# A minibinder against MinC: how its mutations change the interface

The target is the probable septum site-determining protein MinC from Pyramidobacter, possibly a single domain of it. MinC proteins help bacteria position their division site.

Target sequence: MELASQKKEISFKGRGTSVCVAFEGAILPGISDVLRELRDAGSMVTGHQIVFDFKKLQVPRNWLLDLLRDVIFPMNLSVSLWNAEEPSTKENLASLGFKVDGSERPMVTQGTLKIVSIPLRGGQALQHDGDVLMLGDLHHGAEINATGSIIVLGAIQGQVHAGCNGDNSASVITLSYQTNQLRIGSMISNAMEPGASPWWGKPVRIVVEGGVFVASDISWEK

Starting minibinder, 65 residues: MIILDLSGGRTLTLRKISENQLEILYRAPNPADDYFILIEKDEEFVDIYIYNQQLEPVIKRHRRQ

This is the structural model for those sequences.
């Protein structure tokens, strides 16, 4: 039975490795209709990077929140790009931290990385299941223990234990090696006198190879 | 640009854009675990923008001491 030759309100178009979900109608559809259309599209959308193109539609901020909560998150969609021509829609997207009409490069992140942006002081210890990225110095008396690798974009002056559940393949990375004790997995380094190590005060990546600690210079790639 | 190999197929790429801007890309074998981090500073503040797979940007501002 025909419904008066309906025009599609949502179109799906391939765009390289992405799928563009474009809102073609004059009226913004309800979120339940969007969910149904995307579910009906199946692997066309769930296996690809998504571009949402709102065209000239006015999209309320609350509708975008509903899209995130009821469509994007439940379907685990990877949204790479937001296109919109209407200024109010652009403002609403920006208020949620999204970039409008930007690069199609995927911005897909989710995981176990712990990012620390506040200094750890003496007596403080961090325990984390995963990798740790410290944005600053690890001061004397402070400690980081991670089941994965530990990266300190600053000096390591405190104690670190990467691979703290026994993973000897973990690494420790620092911009200035200044610690008396370092552990990777089951391996414990002997403290070296300042100046005895060729790596003291230098930017290094430290790993365990053949049952011994191996340090290498960090170098810029062009 | 510095590319740092981590365990388990994960990498960390550091890209200094300017004296006041650093980009950090954390890549994992599962793209859902990737992070893009932008650090911007001026005389008063350090701003950190963190983007994950869910596209829930986390923006933090710290006053420089």
């Amino acid at each position: 039975m025909e419904l008066a030759s309906q025009k599609k309100e949502i179109s799906f178009k391939g765009r390289g490795t992405s799928v563009c979900v474009a809102f073609e109608g004059a009226i913004l559809p309800g979120i339940s209709d969007v969910l149904r259309e995307l579910r009906d599209a199946g692997s066309m959308v769930t296996g690809h990077q998504i571009v949402f193109d709102f065209k000239k539609l006015q999209v309320p901020r609350n509708w975008l929140l509903d899209l995130l909560r009821d469509v994007i998150f439940p379907m685990n969609l990877s949204v790479s790009l937001w296109n919109a021509e209407e200024p109010s829609t652009k403002e609403n997207l920006a208020s949620l931290g999204f970039k409008v009409d930007g690069s199609e490069r995927p911005m897909v992140t989710q995981g176990t990385l712990k990012i620390v942006s506040i200094p750890l002081r003496g007596g403080q210890a961090l325990q984390h299941d995963g990798d740790v990225l410290m944005l600053g110095d690890l001061h004397h008396g402070a400690e980081i223990n991670a089941t994965g690798s530990i990266i300190v974009l600053g000096a390591i002056q405190g104690q670190v234990h990467a691979g703290c559940n026994g993973d000897n393949s973990a690494s420790v990375i620092t911009l200035s090696y200044q610690t008396n004790q370092l552990r990777i997995g089951s391996m414990i380094s002997n403290a070296m006198e300042p100046g005895a190590s060729p790596w003291w005060g230098k930017p290094v990546r430290i790993v365990v190879e053949g049952g011994v600690f191996v340090a290498s210079d960090i170098s810029w790639e062009k | 640009m510095i590319i740092l190999d981590l365990s388990g197929g994960r990498t960390l790429t550091l890209r200094k854009i300017s004296e006041n801007q650093l980009e950090i890309l954390y890549r994992a074998p599962n793209p859902a675990d990737d992070y893009f981090i932008l650090i911007e500073k001026d005389e008063e503040f350090v701003d950190i923008y963190i983007y994950n797979q869910q596209l829930e940007p986390v923006i933090k501002r710290h006053r420089r001491q």

The site includes a hydrophobic surface on the target's strands, formed by L113, I115, L133, L135, I151, L153, I173 and I218. Target S117, D131, S149 and R205 provide polar partners. The starting binder lays its own strands over this surface, while one of its loops reaches target F73, V79 and F98.

All structures and outcomes here are computed predictions, untested by experiment. Each variant is made from the running best and compared with it, and every mutation is in the binder.

## 1. K16->W/Q53->M

The predicted interaction between the target and the K16->W/Q53->M variant suffers. Binder K16, on strand 2, only grazes target W220, whereas tryptophan rests against it. Loop residue 53 trades a marginal contact with target S78 for packing against F73. However, the binder shifts, and its L55 leaves target F98. The new hydrophobic contacts may not repay that rearrangement, though neither mutation can be blamed alone. The starting design remains the running best.

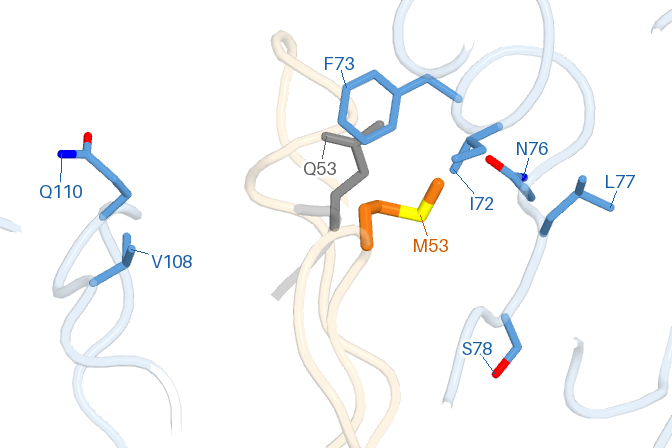
Q53->M near target F73 and S78, with the old side chain gray, the new one orange and target residues blue. Dashes in these pictures mark polar contacts in a single prediction; the text goes by what most predictions agree on, which may be fewer bonds.

## 2. L6->P

With L6->P, predicted binding gets far worse. Binder L6, on strand 1, lies against target S149 and I151, and with proline there the binder cannot be placed reliably. Proline lacks both leucine's reach and a backbone NH, so it probably disturbs the packing and the strand together. The mutation is dropped.

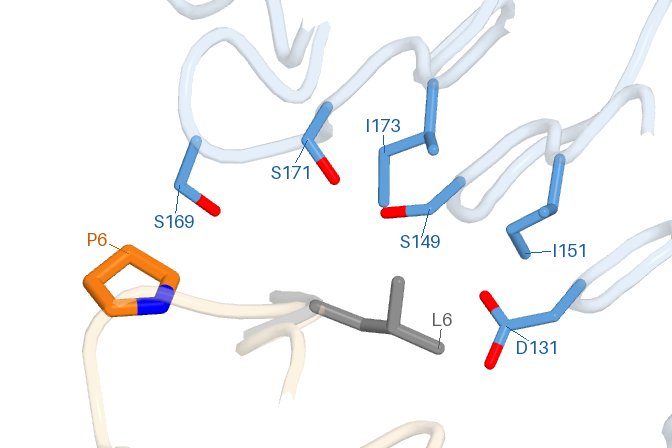
L6->P, laid onto the earlier pose, near target S149, I151 and I173.

## 3. M1->K/L4->Y

After M1->K/L4->Y, the computed affinity is lower. Binder M1 only brushes target S219, W220 and E221, and lysine finds no lasting partner. On strand 1, tyrosine keeps the contacts of L4 with target I173 and I218 and also reaches R205. Yet the binder moves, and its I2 loses target I218. The larger ring may displace neighbouring packing, but its effect is not isolated. Neither mutation is kept.

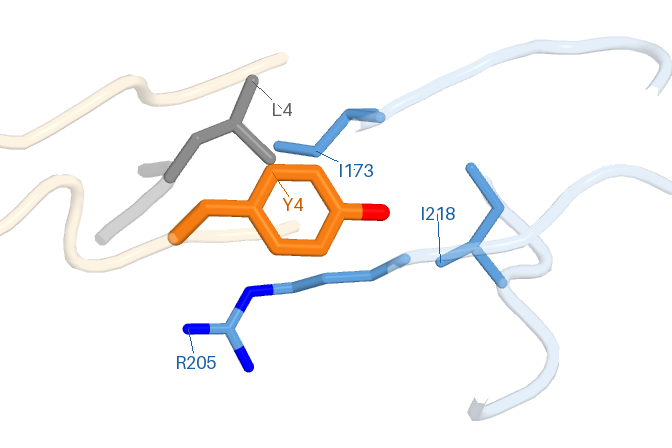
L4->Y beside target I173, R205 and I218.

## 4. L6->G

The modelled interaction with the L6->G variant suffers severely. Glycine removes the side chain that meets target S149 and I151, and again no dependable binding arrangement emerges. Since glycine retains a backbone NH, the result suggests that leucine's packing matters, although added flexibility may also weaken the strand. L6 stays.

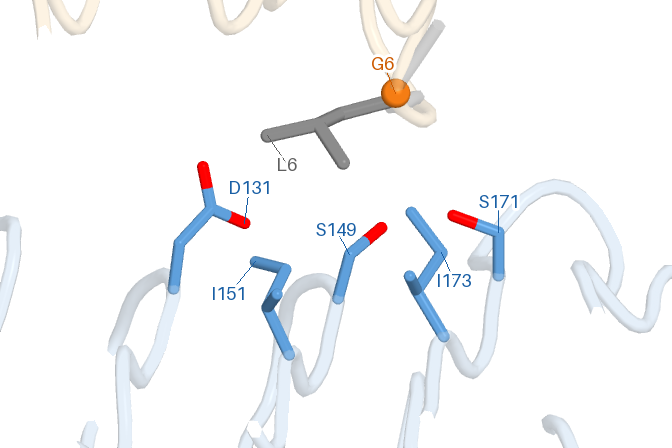
L6->G, laid onto the earlier pose, near target S149, I151 and S171.

## 5. I24->V/Y35->F

When it comes to I24->V/Y35->F, predicted binding gets much worse. Binder I24, on strand 3, sits against target L133, while the shorter valine scarcely reaches L133 or L153, and the binder repositions. On strand 4, phenylalanine preserves the packing of Y35 against target L113 and I115. Lost bulk at position 24 is a plausible cause, but the missing tyrosine hydroxyl cannot be excluded. Both mutations are discarded.

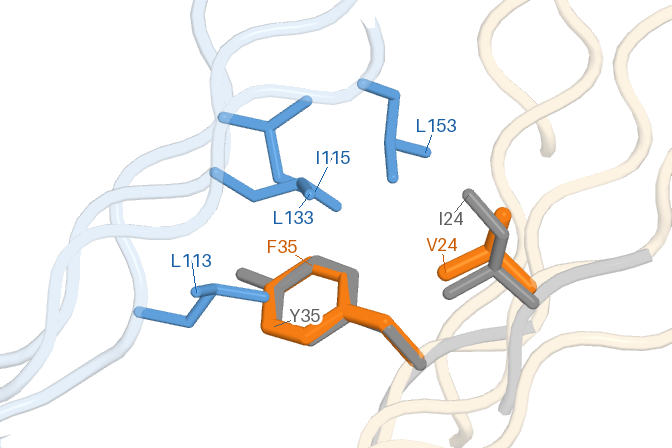
I24->V and Y35->F near target L113, I115, L133 and L153, with the old binder laid onto the new pose.

## 6. K16->R/D34->N

After K16->R/D34->N, the predicted affinity is higher. The binder settles differently, and arginine lies against target W220, which lysine only grazed. A flat, positive guanidinium group suits an indole ring and may explain the gain. Contact alone seems no guarantee, since tryptophan also reaches this ring in variant 1. Binder loop residue 34 has no stable target contact before or after, but removing its charge could still contribute. Both mutations enter the running best.

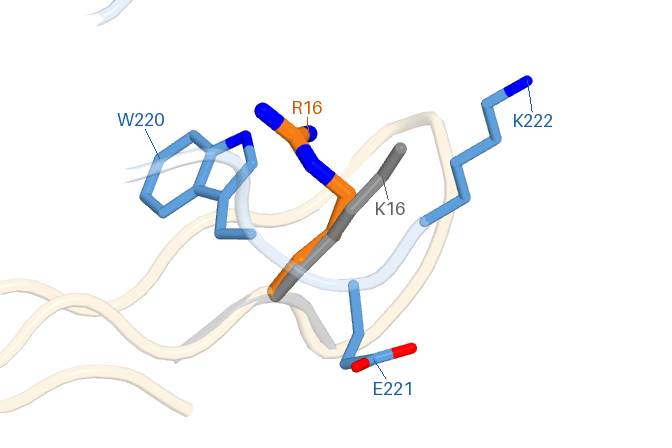
K16->R near target W220, E221 and K222, with the old binder laid onto the new pose.

## 7. I37->A

The computed interaction with the I37->A variant suffers greatly. Binder I37, on strand 4, presses against target I115, whereas alanine holds no contact. As the binder moves, its L55 gains target F73 but loses V79, and its L4 loses target I218. This single mutation suggests that hydrophobic bulk here helps seat distant parts of the interface. I37 is retained.

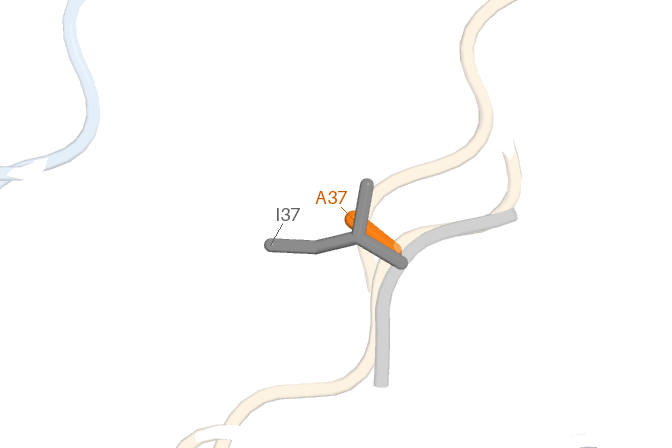
I37->A, with no target residue close enough to be drawn.

## 8. L12->I/I24->M

With L12->I/I24->M, modelled binding gets far worse. On strand 2, binder residue 12 keeps target I151 and adds L133. Binder I24 meets target L153 in the running best, and methionine extends to L133 and L135 as well. These added contacts do not explain the loss. The binder does shift, so the altered branching may fit this surface poorly. The pair is dropped.

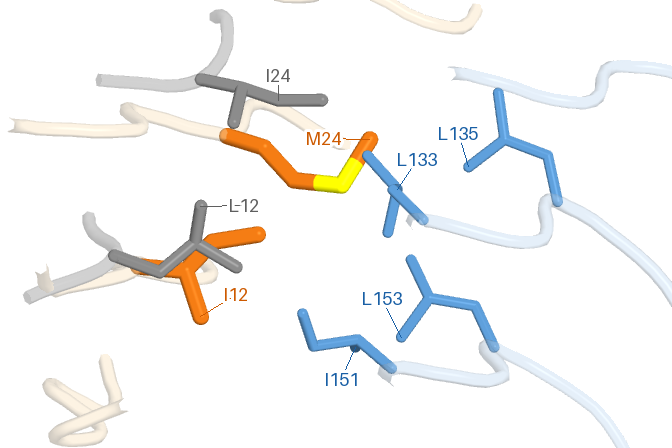
L12->I and I24->M among target L133, L135, I151 and L153.

## 9. L6->Y

After L6->Y, the expected affinity is far lower. In the running best, binder L6 forms a backbone hydrogen bond to target S149 besides resting against S149 and I151. Tyrosine leaves the binder's placement uncertain, so its contacts cannot be read. Taken with proline and glycine, this suggests a close fit that tolerates neither a bulky ring nor a smaller residue. Leucine stays.

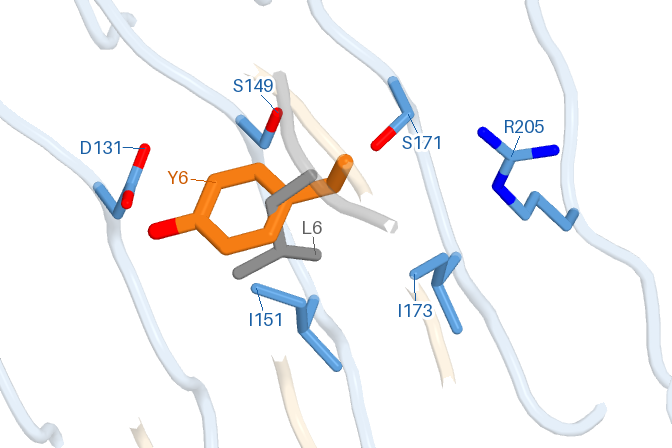
L6->Y, laid onto the earlier pose, near target D131, S149 and I151.

## 10. E56->P/H62->F

The predicted interaction with the E56->P/H62->F variant benefits. Binder loop residue E56 has no persistent contact in the running best, and proline only skims target N76 and S78. On strand 6, phenylalanine stays against target S117 but gives up histidine's hydrogen bond to it.

The binder also moves: its E23 forms a salt bridge with target R61, its Y26 hydrogen-bonds to target T112, and its N34 meets target G97, while its L55 leaves target V79. Proline may stiffen the loop in a useful shape, but the credit cannot be divided. Both mutations are carried forward.

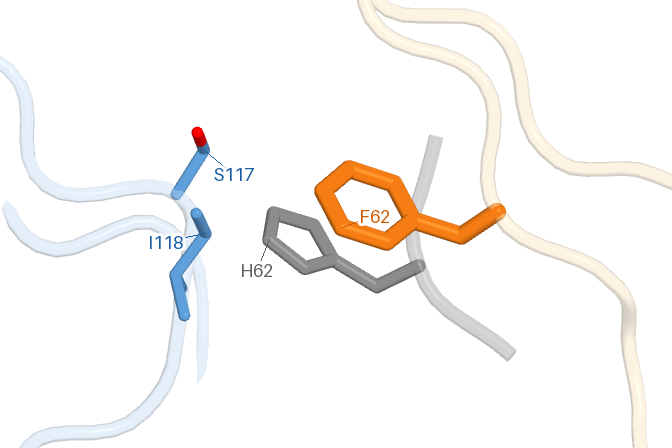
H62->F beside target S117 and I118.

## 11. F62->K

When it comes to F62->K, predicted binding gets better. Phenylalanine merely leans on target S117, whereas lysine hydrogen-bonds to its backbone, so a flexible donor appears to suit this polar spot better. Elsewhere, binder P31 and A32 meet target K99 and R105, respectively. Binder Y35 gains a hydrogen bond to the backbone of target L113, while binder Y26 loses its bond to target T112. K62 joins the running best.

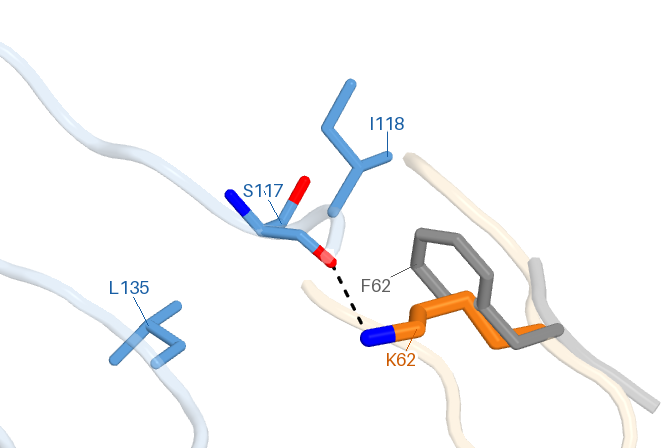
F62->K near target S117, I118 and L135.

## 12. L6->I/P56->L

After L6->I/P56->L, the modelled affinity is much lower. Isoleucine keeps target I151 but loses S149, making its backbone hydrogen bond to target S171 instead. Binder residue 56 remains peripheral, just brushing target L77. In the shifted complex, binder S7 bonds to target S149 and leaves S169, binder R27 loses its bond to the backbone of target A94, and binder R15 moves away from the like-charged target R61.

Branching next to the backbone may misalign strand 1, consistent with the other results at position 6, though losing the loop proline could also matter. Neither mutation is kept.

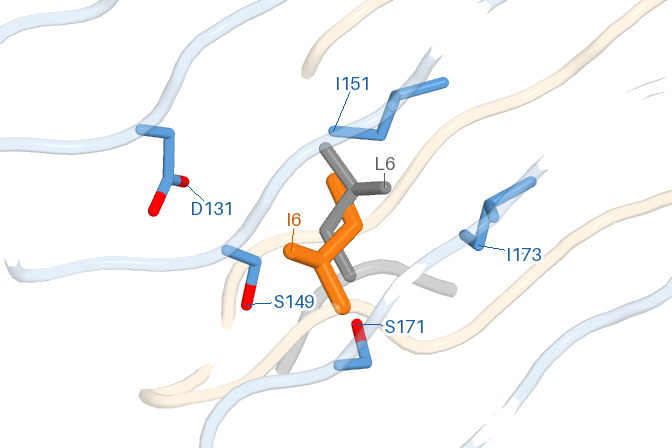
L6->I near target S149, I151 and S171.

## 13. L12->M/N30->S

The computed interaction with the L12->M/N30->S variant is essentially unaffected. Methionine keeps target I151 and adds L113 and L133, while serine preserves the loop's hydrogen bond to target R105. Binder M1 and Y26 gain hydrogen bonds to target E221 and T112, respectively, and binder I24 switches from target L153 to L133. Both replacements appear to fill the old roles, and the extra contacts bring no clear advantage. The running best is unchanged.

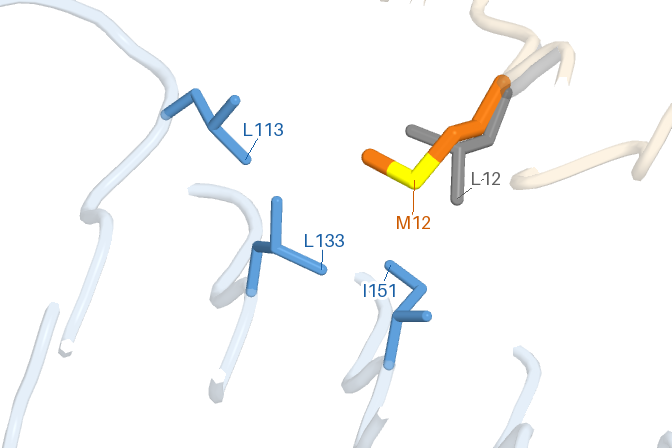
L12->M among target L113, L133 and I151.

## 14. Y26->V/Y51->R

With Y26->V/Y51->R, predicted binding gets far worse. On strand 3, valine keeps target L113 but loses tyrosine's packing and hydrogen bond with D131. On strand 5, binder Y51 lies against target L68 and F98 and hydrogen-bonds to W82 and the backbone of V79. Arginine retains only F98.

The binder moves, its S7 gaining target D131 and its F36 gaining target F73. Meanwhile, strand 1 loses its packing against target I218 and its backbone bonds to R205 and S149. Each tyrosine combines ring packing with polar bonding, so either loss could be costly. Both tyrosines stay.

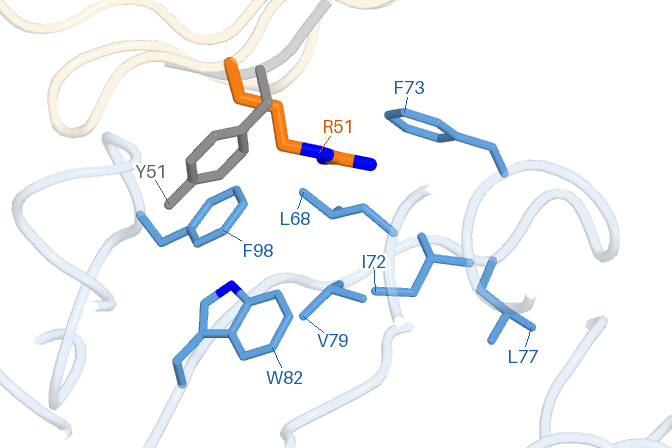
Y51->R near target L68, V79, W82 and F98.

## 15. D5->K/K60->L

After D5->K/K60->L, the expected affinity is far lower. Binder residue 5 keeps its backbone hydrogen bond to target R205, but now brings a positive charge near that arginine. On strand 6, leucine cannot reproduce the hydrogen bond from K60 to target S117 and hardly reaches it. Binder L6 and Q54 also lose hydrogen bonds to target S149 and P106, respectively, and binder A32 leaves target R105. Charge repulsion and lost polar bonding are both possible causes. The pair is discarded.

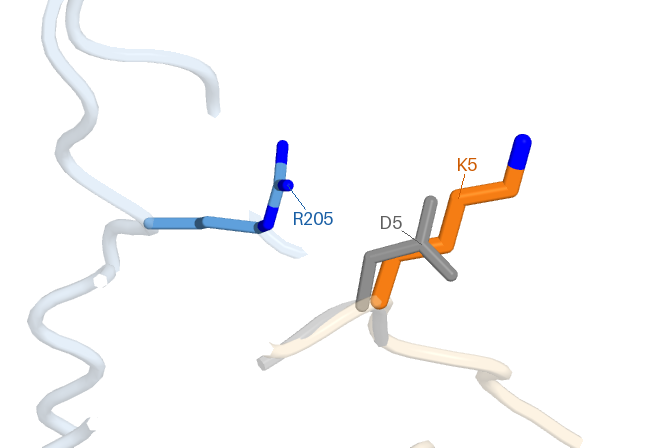
D5->K beside target R205, with the old binder laid onto the new pose.

## The resulting design

The overall best is variant 11, which carries K16->R/D34->N/E56->P/H62->K and is predicted to bind far better than the starting design. Its interface is modelled with confidence.

Final sequence: MIILDLSGGRTLTLRRISENQLEILYRAPNPADNYFILIEKDEEFVDIYIYNQQLPPVIKRKRRQ

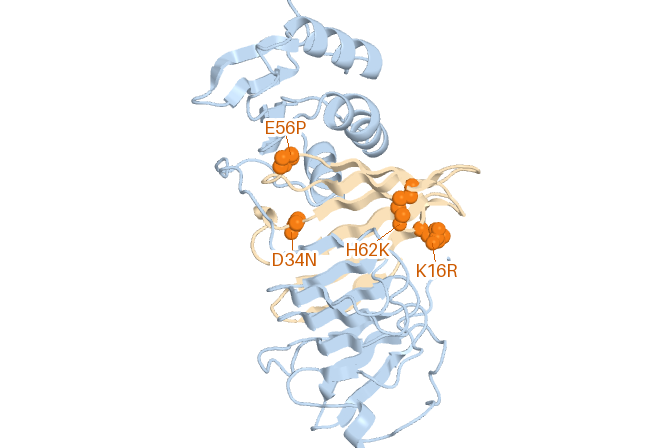
The final complex, with the target pale blue, the binder pale orange and side chains that differ from the start as orange spheres.

## What this target wants from a binder

The predictions favor closely fitted aliphatic side chains over the target's strands. The clearest cases are binder L6, against target S149 and I151, and binder I37, against target I115. Paired mutations also point to keeping binder L4 and I24, while position 12 appears to accept leucine or methionine. With the same caution, tyrosine is favored at binder position 26, facing target L113 and D131, and at 51, facing target L68, V79, W82 and F98.

Around this core, the predictions favor lysine at binder position 62, and probably at 60, to donate hydrogen bonds to target S117. Binder R16, against target W220, and loop residues N34 and P56 belong to improved variants, although none is tested alone.

The changes disfavored most directly are replacing binder L6 and truncating I37. Variants that alter binder I24, remove the tyrosines at 26 and 51, or combine a positive residue 5 with a nonpolar residue 60 also fare much worse. Added hydrophobic contact is no dependable gain: the predictions favor preserving the fit of the core and matching the chemistry around it.